# Fitting a nanobody to an EthD domain

How can a binder bury a greasy surface without stranding the polar groups beside it? That is the problem posed by our target, an EthD domain-containing protein from Sphingomonadaceae, where hydrophobic side chains from strands and helices lie next to charged and hydrogen-bonding ones.

The target sequence: MLKAVVLLRRKNDLTVDQFIDHYENRHVPLVREVLPTIGRYVRNYLDHTSVSAGRQEGDAPTPYFDVITELWFEDDAAYQAFVAALSDPEVSRRLQEDEERFLDRSIVQTYPVREYVA

The starting nanobody (VHH): EVQLVESGGGLVQAGDSLRLSCTASGRLSNSRVEAWFRQAPGKEREFVSVIFAVTGKTDYADSVRGRFSISADSAKNTVYLQMNSLKPEDTAVYYCAVGRLGWLFSPTRSKDYYHWGQGTQVTVSS

In silico complex, binder last:
């Protein structure tokens, strides 16, 4: 099981609702069409209005990221198929064009993860 | 460390051909993307061509499609750009670049590439 976590910020001219709408209704279907070997594909939209205890009252941090996306691959074969699908200029072009409509691509962080479960 | 060295640039007449080479010293990822970019004086660096190592598939900027051809010789760790029917508008410093294919990588965006050569000048006189 391979997993990556991606931290994304919305394009600055979108509201949060416009960002979620595009991601869920435009980008997710595109990703599923052209990158079919992604297993779990999870978008964790950060709820900045529900700040955890331990912060100063009245102050909320400025949101840095709008979503934490998880990409899961069942095995190395699924990951290699994903790399092969991305190794296509038409796939790359379609993904890039759609990403430019809703993401701030200057602020992207991607982490492969080692997962520990108790 | 990977170093990329371009060669084959020069001064030619409109309509001539040139072949650029880019040789890598060191080990490159099997999932790499290899590209050519160019920068004319006073302009931003622009995409020219790309080859995907995994599939061998290629793509080109519209301004060079049908005239330029990218190819690779993995045994020599070398990527070529065959430039035919050269025009004065093709005058630029040509750079080779290597990127790693992955989530959100864009083959046409120079900022997504992590290894760059020093460049080779191509000048096309009318």
């Amino acid at each position: 099981m391979l997993k990556a976590v991606v931290l994304l910020r919305r394009k600055n001219d979108l509201t949060v609702d416009q960002f979620i709408d595009h991601y869920e209704n435009r980008h997710v279907p595109l990703v599923r069409e052209v990158l079919p070997t992604i297993g779990r594909y999870v978008r964790n939209y950060l709820d900045h209005t529900s700040v955890s205890a331990g912060r100063q009252e009245g102050d909320a941090p400025t949101p840095y990221f709008d979503v934490i996306t998880e990409l899961w691959f069942e095995d190395d074969a699924a990951y290699q198929a994903f790399v092969a699908a991305l190794s296509d200029p038409e796939v790359s072009r379609r993904l890039q064009e759609d990403e430019e409509r809703f993401l701030d691509r200057s602020i992207v962080q991607t982490y492969p993860v080692r997962e520990y479960v108790a | 460390e990977v170093q990329l060295v371009e060669s084959g640039g020069g001064l030619v007449q409109a309509g001539d051909s040139l072949r650029l080479s880019c040789t890598a010293s060191g080990r490159l990822s099997n999932s790499r993307v290899e590209a050519w970019f160019r920068q004319a004086p006073g302009k931003e660096r622009e995409f020219v061509s790309v080859i995907f190592a995994v599939t061998g598939k290629t793509d080109y900027a519209d301004s060079v499609r049908g005239r330029f051809s990218i190819s690779a010789d993995s045994a020599k760790n070398t990527v070529y750009l065959q430039m035919n029917s050269l025009k004065p508008e093709d005058t630029a410093v040509y750079y080779c670049a290597v990127g790693r294919l992955g989530w959100l990588f864009s083959p046409t965006r120079s900022k997504d590439y992590y290894h760059w050569g020093q460049g080779t000048q191509v000048t096309v006189s009318s």

All structures and binding outcomes here are computed, and none has been measured. Numbering runs sequentially along each chain, without an antibody scheme. Each step mutates the incumbent, the best binder so far.

## Step 1: V54I/T55P/W103G

In the binder's CDR2, Val54 rests on target Ala84 and Ser87, and Thr55 hydrogen-bonds to the Ser87 backbone. In CDR3, Trp103 lies against target Val6, Val31, Leu35, Tyr41, Leu71 and Phe82.

The variant should bind far less tightly than the incumbent, and no reliable pose emerges. Stripping a large ring from a hydrophobic pocket is a likely cause, though Pro55 also lacks threonine's hydroxyl.

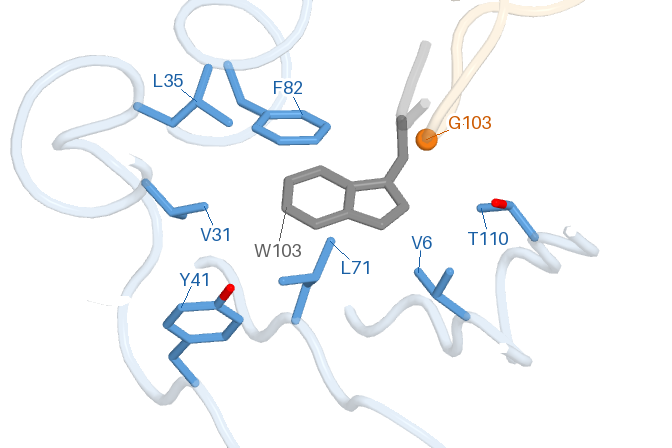
W103G near target Val6, Leu35, Tyr41 and Phe82, with the old side chain gray, the new one orange and target residues blue. These views use one predicted model apiece and draw its polar contacts as dashes; some don't hold up in repeat predictions, and the text doesn't count them.

## Step 2: K57V/R109N/D112S

Binder Lys57 forms a salt bridge with target Asp88 and touches Pro89. Binder Arg109 lies against the like-charged target Arg105, which pairs with binder Asp112.

Predicted binding strength is far below the incumbent's, with no dependable pose. Losing both salt bridges probably outweighs any relief from repulsion.

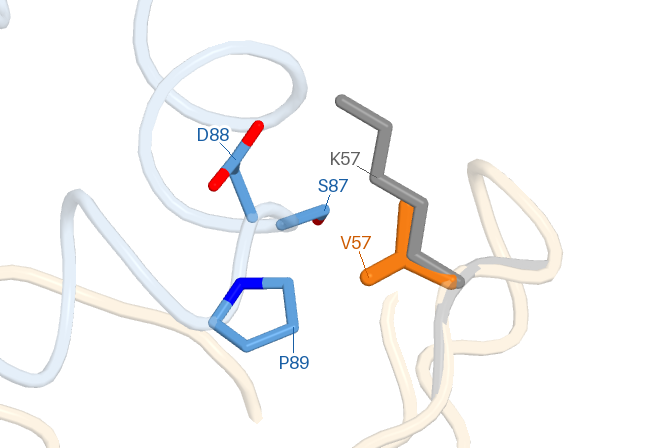
K57V overlaid on the earlier pose, beside target Ser87, Asp88 and Pro89.

## Step 3: W103F/P107Y/T108D

Binder Trp103 occupies the pocket, Pro107 touches target Ser92, and Thr108 hydrogen-bonds to target Gln96.

Adding these mutations should make binding tighter, and the variant becomes the incumbent. Phe103 retains target Val31, Leu35, Leu71 and Phe82. Tyr107 covers target Pro89 and Ser92 and hydrogen-bonds to Arg93, while Asp108 only grazes Gln96. The added aromatic surface may help, but the three contributions cannot be separated.

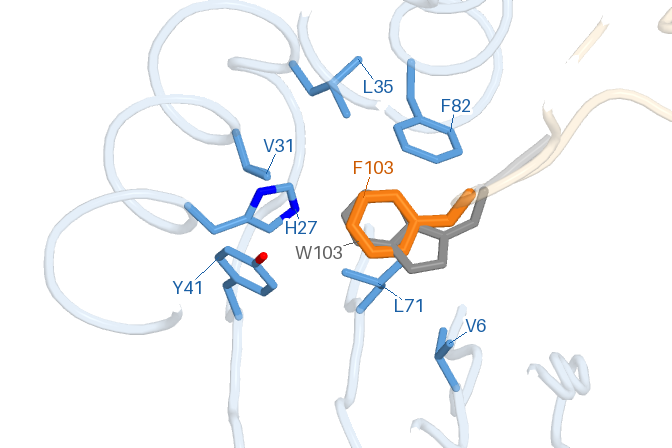
W103F among target Val31, Leu35, Leu71 and Phe82.

## Step 4: F52H/L104Y/R109E

Binder Phe52 covers target Ser87, Asp88 and Pro89. Leu104 packs against target Glu99 and Val108, its backbone bonding to Arg105, and binder Arg109 remains near that arginine.

When these mutations are introduced, predicted binding is greatly weakened and the pose becomes uncertain. Glu109 ought to complement target Arg105, so suspicion falls on the more polar His52 or the bulkier Tyr104.

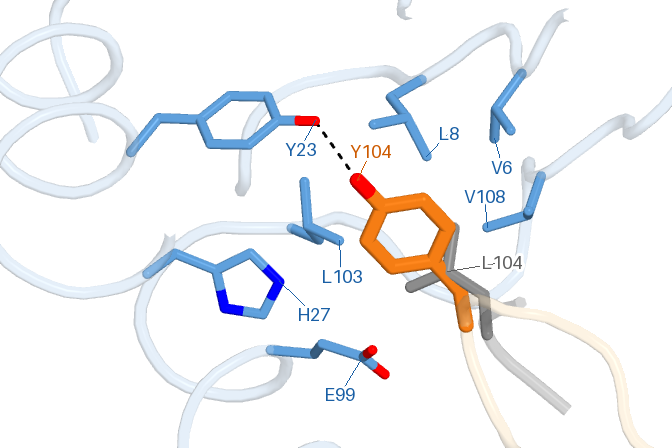
L104Y with target Leu8, Glu99, Leu103 and Val108.

## Step 5: V54P

Binder Val54 now touches only target Ala84, on a helix.

With V54P, the binder is expected to end up binding worse. Pro54 contacts target Ser87 instead, and binder Phe103 loses target Val31. Proline's constrained backbone may shift how the whole nanobody sits.

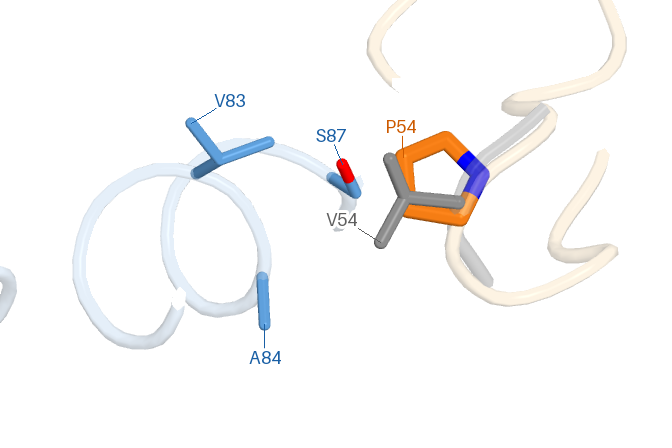
V54P beside target Val83, Ala84 and Ser87.

## Step 6: F52K/R100Q/S106M

Binder Phe52 lies over target Ser87 through Pro89, Arg100 has no steady partner, and Ser106 touches target Gln96 and hydrogen-bonds to Arg105.

If we introduce these mutations, we should see much looser binding, and no convincing pose is found. Lysine lacks a flat face for packing and methionine lacks a hydroxyl; either loss could matter.

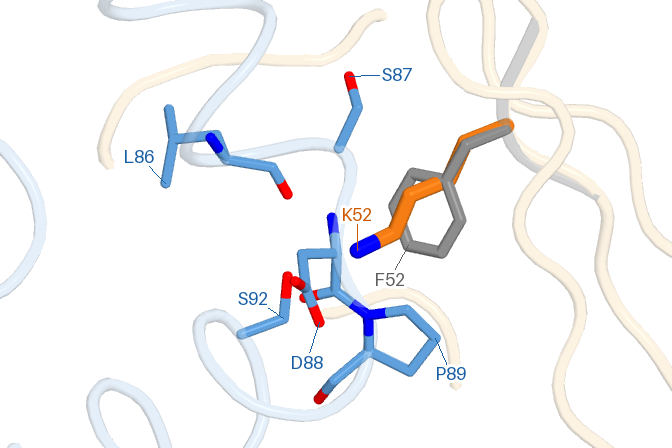
F52K overlaid on the earlier pose, near target Ser87, Asp88 and Pro89.

## Step 7: L101V

Binder Leu101, in CDR3, packs against target Val83, Leu86 and Ser87.

The L101V variant should bind more tightly than the incumbent, and replaces it. Val101 keeps target Val83 and Leu86 and gains no new partner, so the contacts do not explain the improvement. Perhaps the shorter, branched side chain fits the helix surface with less strain.

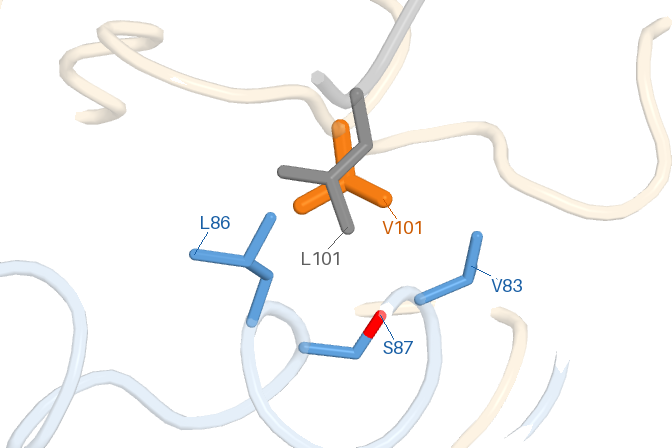
L101V against target Val83, Leu86 and Ser87.

## Step 8: E34D/F105G/R109K

Binder Glu34, in CDR1, has no steady target contact. Phe105 only brushes target Ser92 and Arg105, and Arg109 sits near the latter's positive charge.

Predicted binding strength is lower than the incumbent's. Gly105 gains a backbone hydrogen bond to target Arg105, while Asp34 and Lys109 make no lasting contact. These changes leave the decline unexplained.

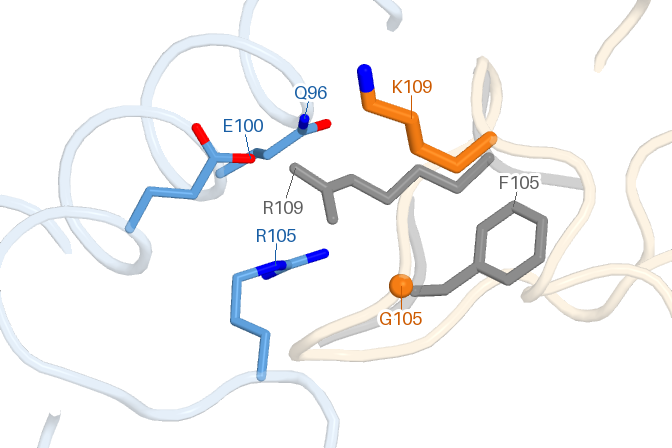
R109K and F105G near target Gln96, Glu100 and Arg105.

## Step 9: F105G/S106G/R109K

Two of those mutations return, joined by one at binder Ser106, which hydrogen-bonds to target Gln96 and Arg105.

Adding this set should make binding tighter, and it is carried forward. The Gly105 backbone bonds to target Glu99 and Arg105, the Gly106 backbone bonds to Ser92, and Lys109 skims Gln96. Binder Phe103 leaves target Leu35 and reaches Ala4 and Thr110 on the strands.

Adjacent glycines may let CDR3 settle closer. The contrast with step 8 could reflect gaining Gly106, keeping Glu34, or both.

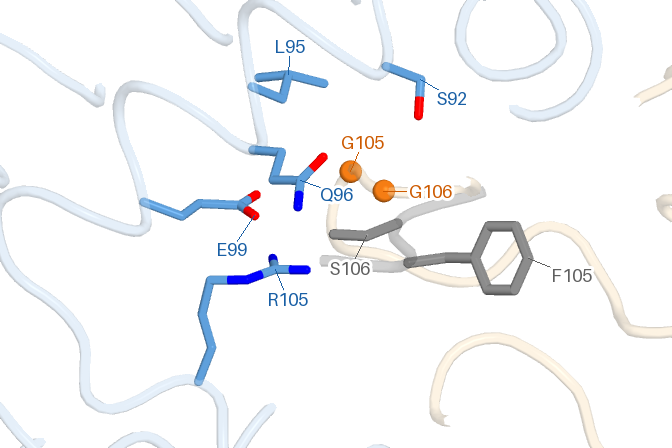
F105G and S106G near target Ser92, Glu99 and Arg105, with the old binder overlaid on the new pose.

## Step 10: V101L/G106S/Y107W

Binder Val101 touches target Val83, Leu86 and Ser87, Gly106 bonds to Ser92, and Tyr107 covers Pro89 and Ser92 while bonding to Arg93.

When these mutations enter the incumbent, predicted binding is sharply weakened. Leu101 misses target Val83, Ser106 bonds to Gln96 instead of Ser92, and Trp107 packs without the hydrogen bond. Binder Gly105 also loses target Glu99. Larger side chains plausibly disturb the loop's close fit.

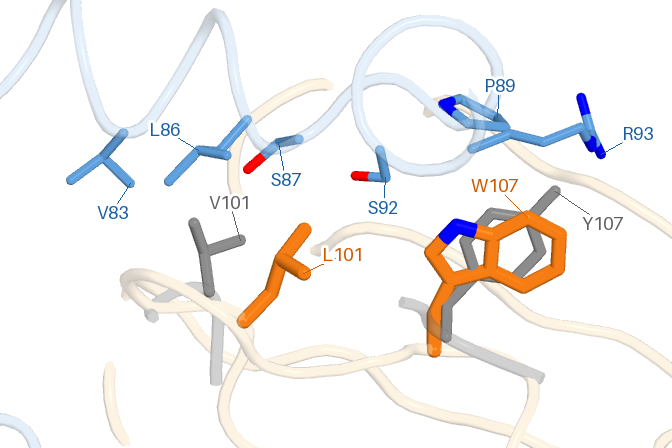
Y107W and V101L with target Val83, Leu86, Pro89, Ser92 and Arg93.

## Step 11: F103R/G105P/Y107H

Binder Phe103 now nestles among target Ala4, Val6, Leu71, Phe73, Tyr79, Phe82 and Thr110. Gly105 bonds to target Glu99 and Arg105, and Tyr107 spans Pro89, Ser92 and Arg93.

The binder is expected to end up binding far worse. Arg103 abandons the pocket to pair with target Glu99. Pro105, lacking a backbone NH, keeps only the Arg105 bond, and His107 retains only Pro89. A new salt bridge is probably poor compensation for buried hydrophobic surface.

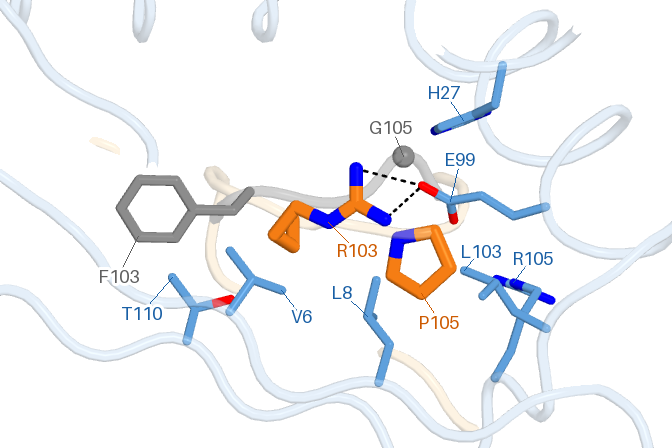
F103R and G105P with target Val6, Glu99, Arg105 and Thr110.

## Step 12: L104D/G106R/D108L

Binder Leu104 packs against target Leu8, Glu99 and Val108, Gly106 bonds to Ser92, and Asp108 grazes Gln96.

With these mutations we should see much looser binding. Asp104 loses the leucine's packing, and Leu108 remains peripheral. Arg106 pairs with target Glu99 but approaches the positive Arg105, and binder Gly105 loses its Glu99 bond. A carboxylate likely suits leucine's greasy niche poorly.

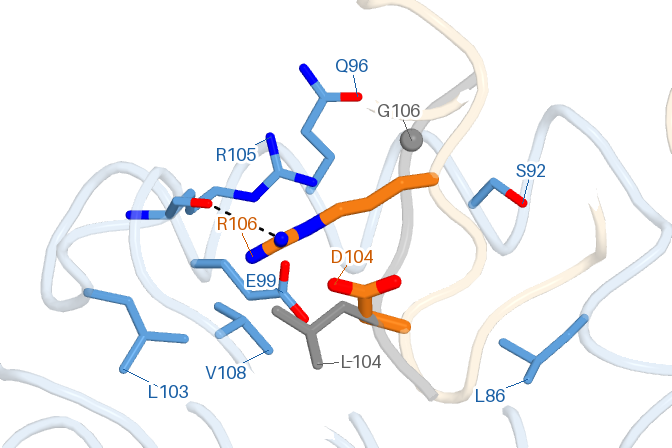
L104D and G106R with target Ser92, Glu99, Arg105 and Val108.

## Step 13: F52V/T55A/L104N

Binder Phe52 covers target Ser87 through Pro89, Thr55 touches Ala84 and bonds to the Ser87 backbone, and Leu104 sits against Leu8, Glu99 and Val108.

The variant should bind far less tightly than the incumbent, and it has no trustworthy pose. Each mutation removes hydrophobic surface or a hydroxyl, so the blame may be shared.

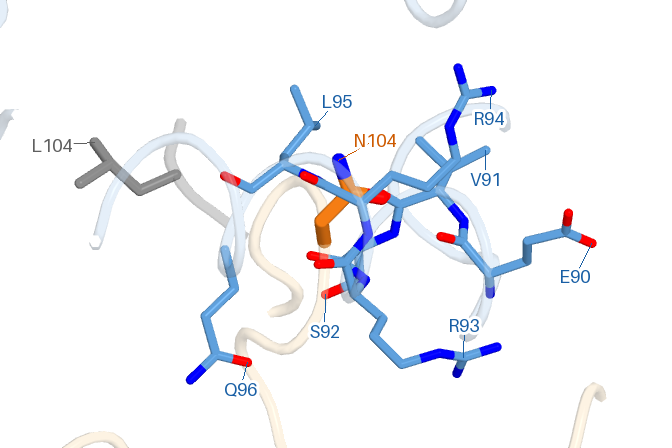
L104N overlaid on the earlier pose, with target Ser92, Arg93, Leu95 and Gln96.

## Step 14: G105A

Binder Gly105 hydrogen-bonds through its backbone to target Glu99 and Arg105.

Predicted binding strength for G105A is lower than the incumbent's. Both bonds disappear, and binder Val101 loses target Val83 and Ser87. Even a methyl group seems to disfavor the loop shape that glycine allows.

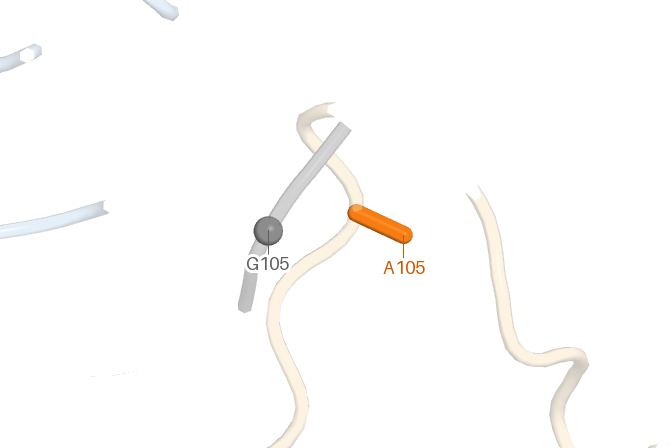
G105A with the old binder overlaid on the new pose and no target residue close enough to draw.

## Step 15: R100D/Y107F/Y114Q

Binder Arg100 and Tyr114 have no steady target contacts, while Tyr107 packs on target Pro89 and Ser92 and bonds to Arg93.

Adding these mutations should make binding essentially no different, so the incumbent stays. Phe107 keeps the packing without the hydrogen bond, and Asp100 and Gln114 remain unengaged. The ring at 107 appears to matter more than its hydroxyl.

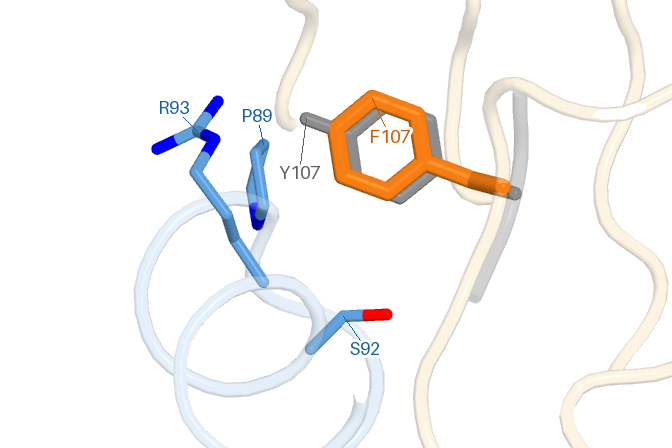
Y107F beside target Pro89, Ser92 and Arg93.

## Step 16: K57H

Binder Lys57 lies against target Asp88 and Pro89, forming a salt bridge with the aspartate.

When K57H is introduced, predicted binding is greatly weakened, and no pose can be assigned with confidence. Histidine is shorter and mostly neutral, so it probably cannot sustain the salt bridge. Valine in step 2 could not supply one either.

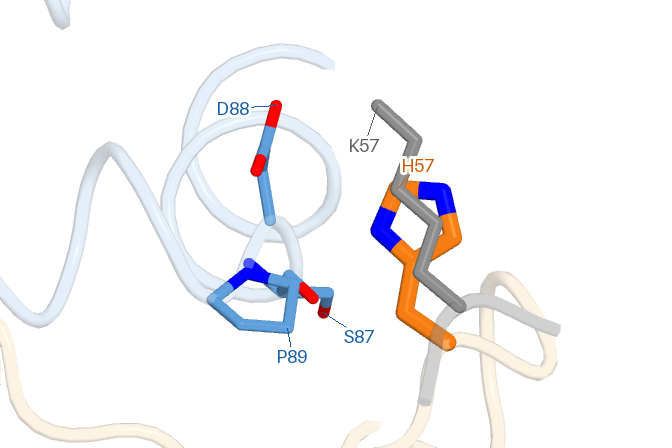
K57H near target Ser87, Asp88 and Pro89.

## Step 17: T55N/G102N/F103V

Binder Thr55 bonds to the target's Ser87 backbone, Gly102 skims Phe82 and Leu86, and Phe103 fills the pocket.

The binder is expected to end up binding much worse. Asn55 preserves the hydrogen bond and Asn102 makes only glancing contact, while Val103 reaches just target Phe82 and Thr110. Binder Asp59 also loses a salt bridge to target Arg93. An underfilled pocket is a likely contributor.

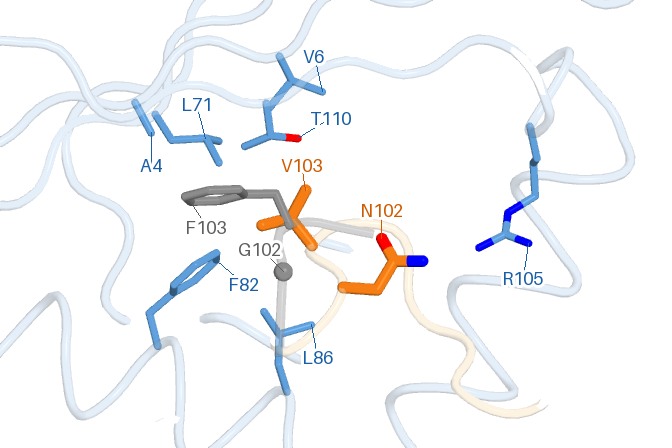
F103V and G102N with target Val6, Leu71, Phe82, Leu86 and Thr110.

## Step 18: G105L

Binder Gly105 again starts with backbone bonds to target Glu99 and Arg105.

If we introduce G105L, we should see looser binding. Leu105 merely brushes target Ser92, Gln96 and Arg105, both bonds are lost, and binder Phe103 shifts from target Ala4 toward Leu35. As with alanine, a side chain here seems to cost backbone bonding and offer little in return.

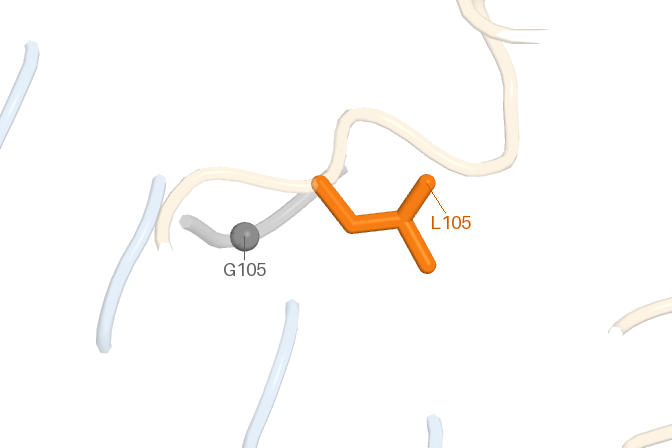
G105L with the old binder overlaid on the new pose and no target residue within drawing range.

## What this target wants

The best design comes from step 9 and carries L101V/W103F/F105G/S106G/P107Y/T108D/R109K. It is predicted to bind far better than the starting nanobody, with a confidently modelled interface.

Its sequence: EVQLVESGGGLVQAGDSLRLSCTASGRLSNSRVEAWFRQAPGKEREFVSVIFAVTGKTDYADSVRGRFSISADSAKNTVYLQMNSLKPEDTAVYYCAVGRVGFLGGYDKSKDYYHWGQGTQVTVSS

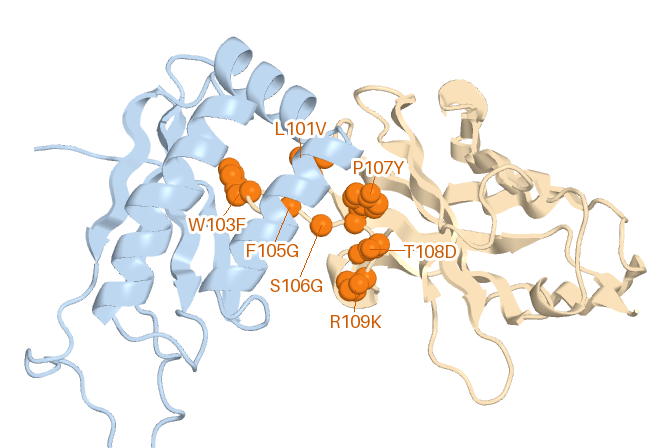
The final complex, with the target pale blue, the binder pale orange and side chains that differ from the start as orange spheres.

In CDR3, the predictions favor a hydrophobic core: compact valine at 101 against target Val83 and Leu86, phenylalanine at 103 in the pocket, and leucine at 104 against target Leu8 and Val108. Glycines at 105 and 106 let the backbone bond to target Glu99, Arg105 and Ser92. At 107, tyrosine or phenylalanine covers target Pro89 and Ser92.

In CDR2, they favor Phe52, Val54 and Thr55 along the target's Ala84 to Pro89 stretch, with Lys57 pairing with target Asp88. Binder Asp59 adds a salt bridge to target Arg93.

The evidence is clearest for Val101, Gly105 and Lys57, and against proline at 54, because single mutations test them. Combined mutations also suggest avoiding small or charged residues at 103, polar ones at 104, bulk at 106 and loss of the phenyl ring at 52.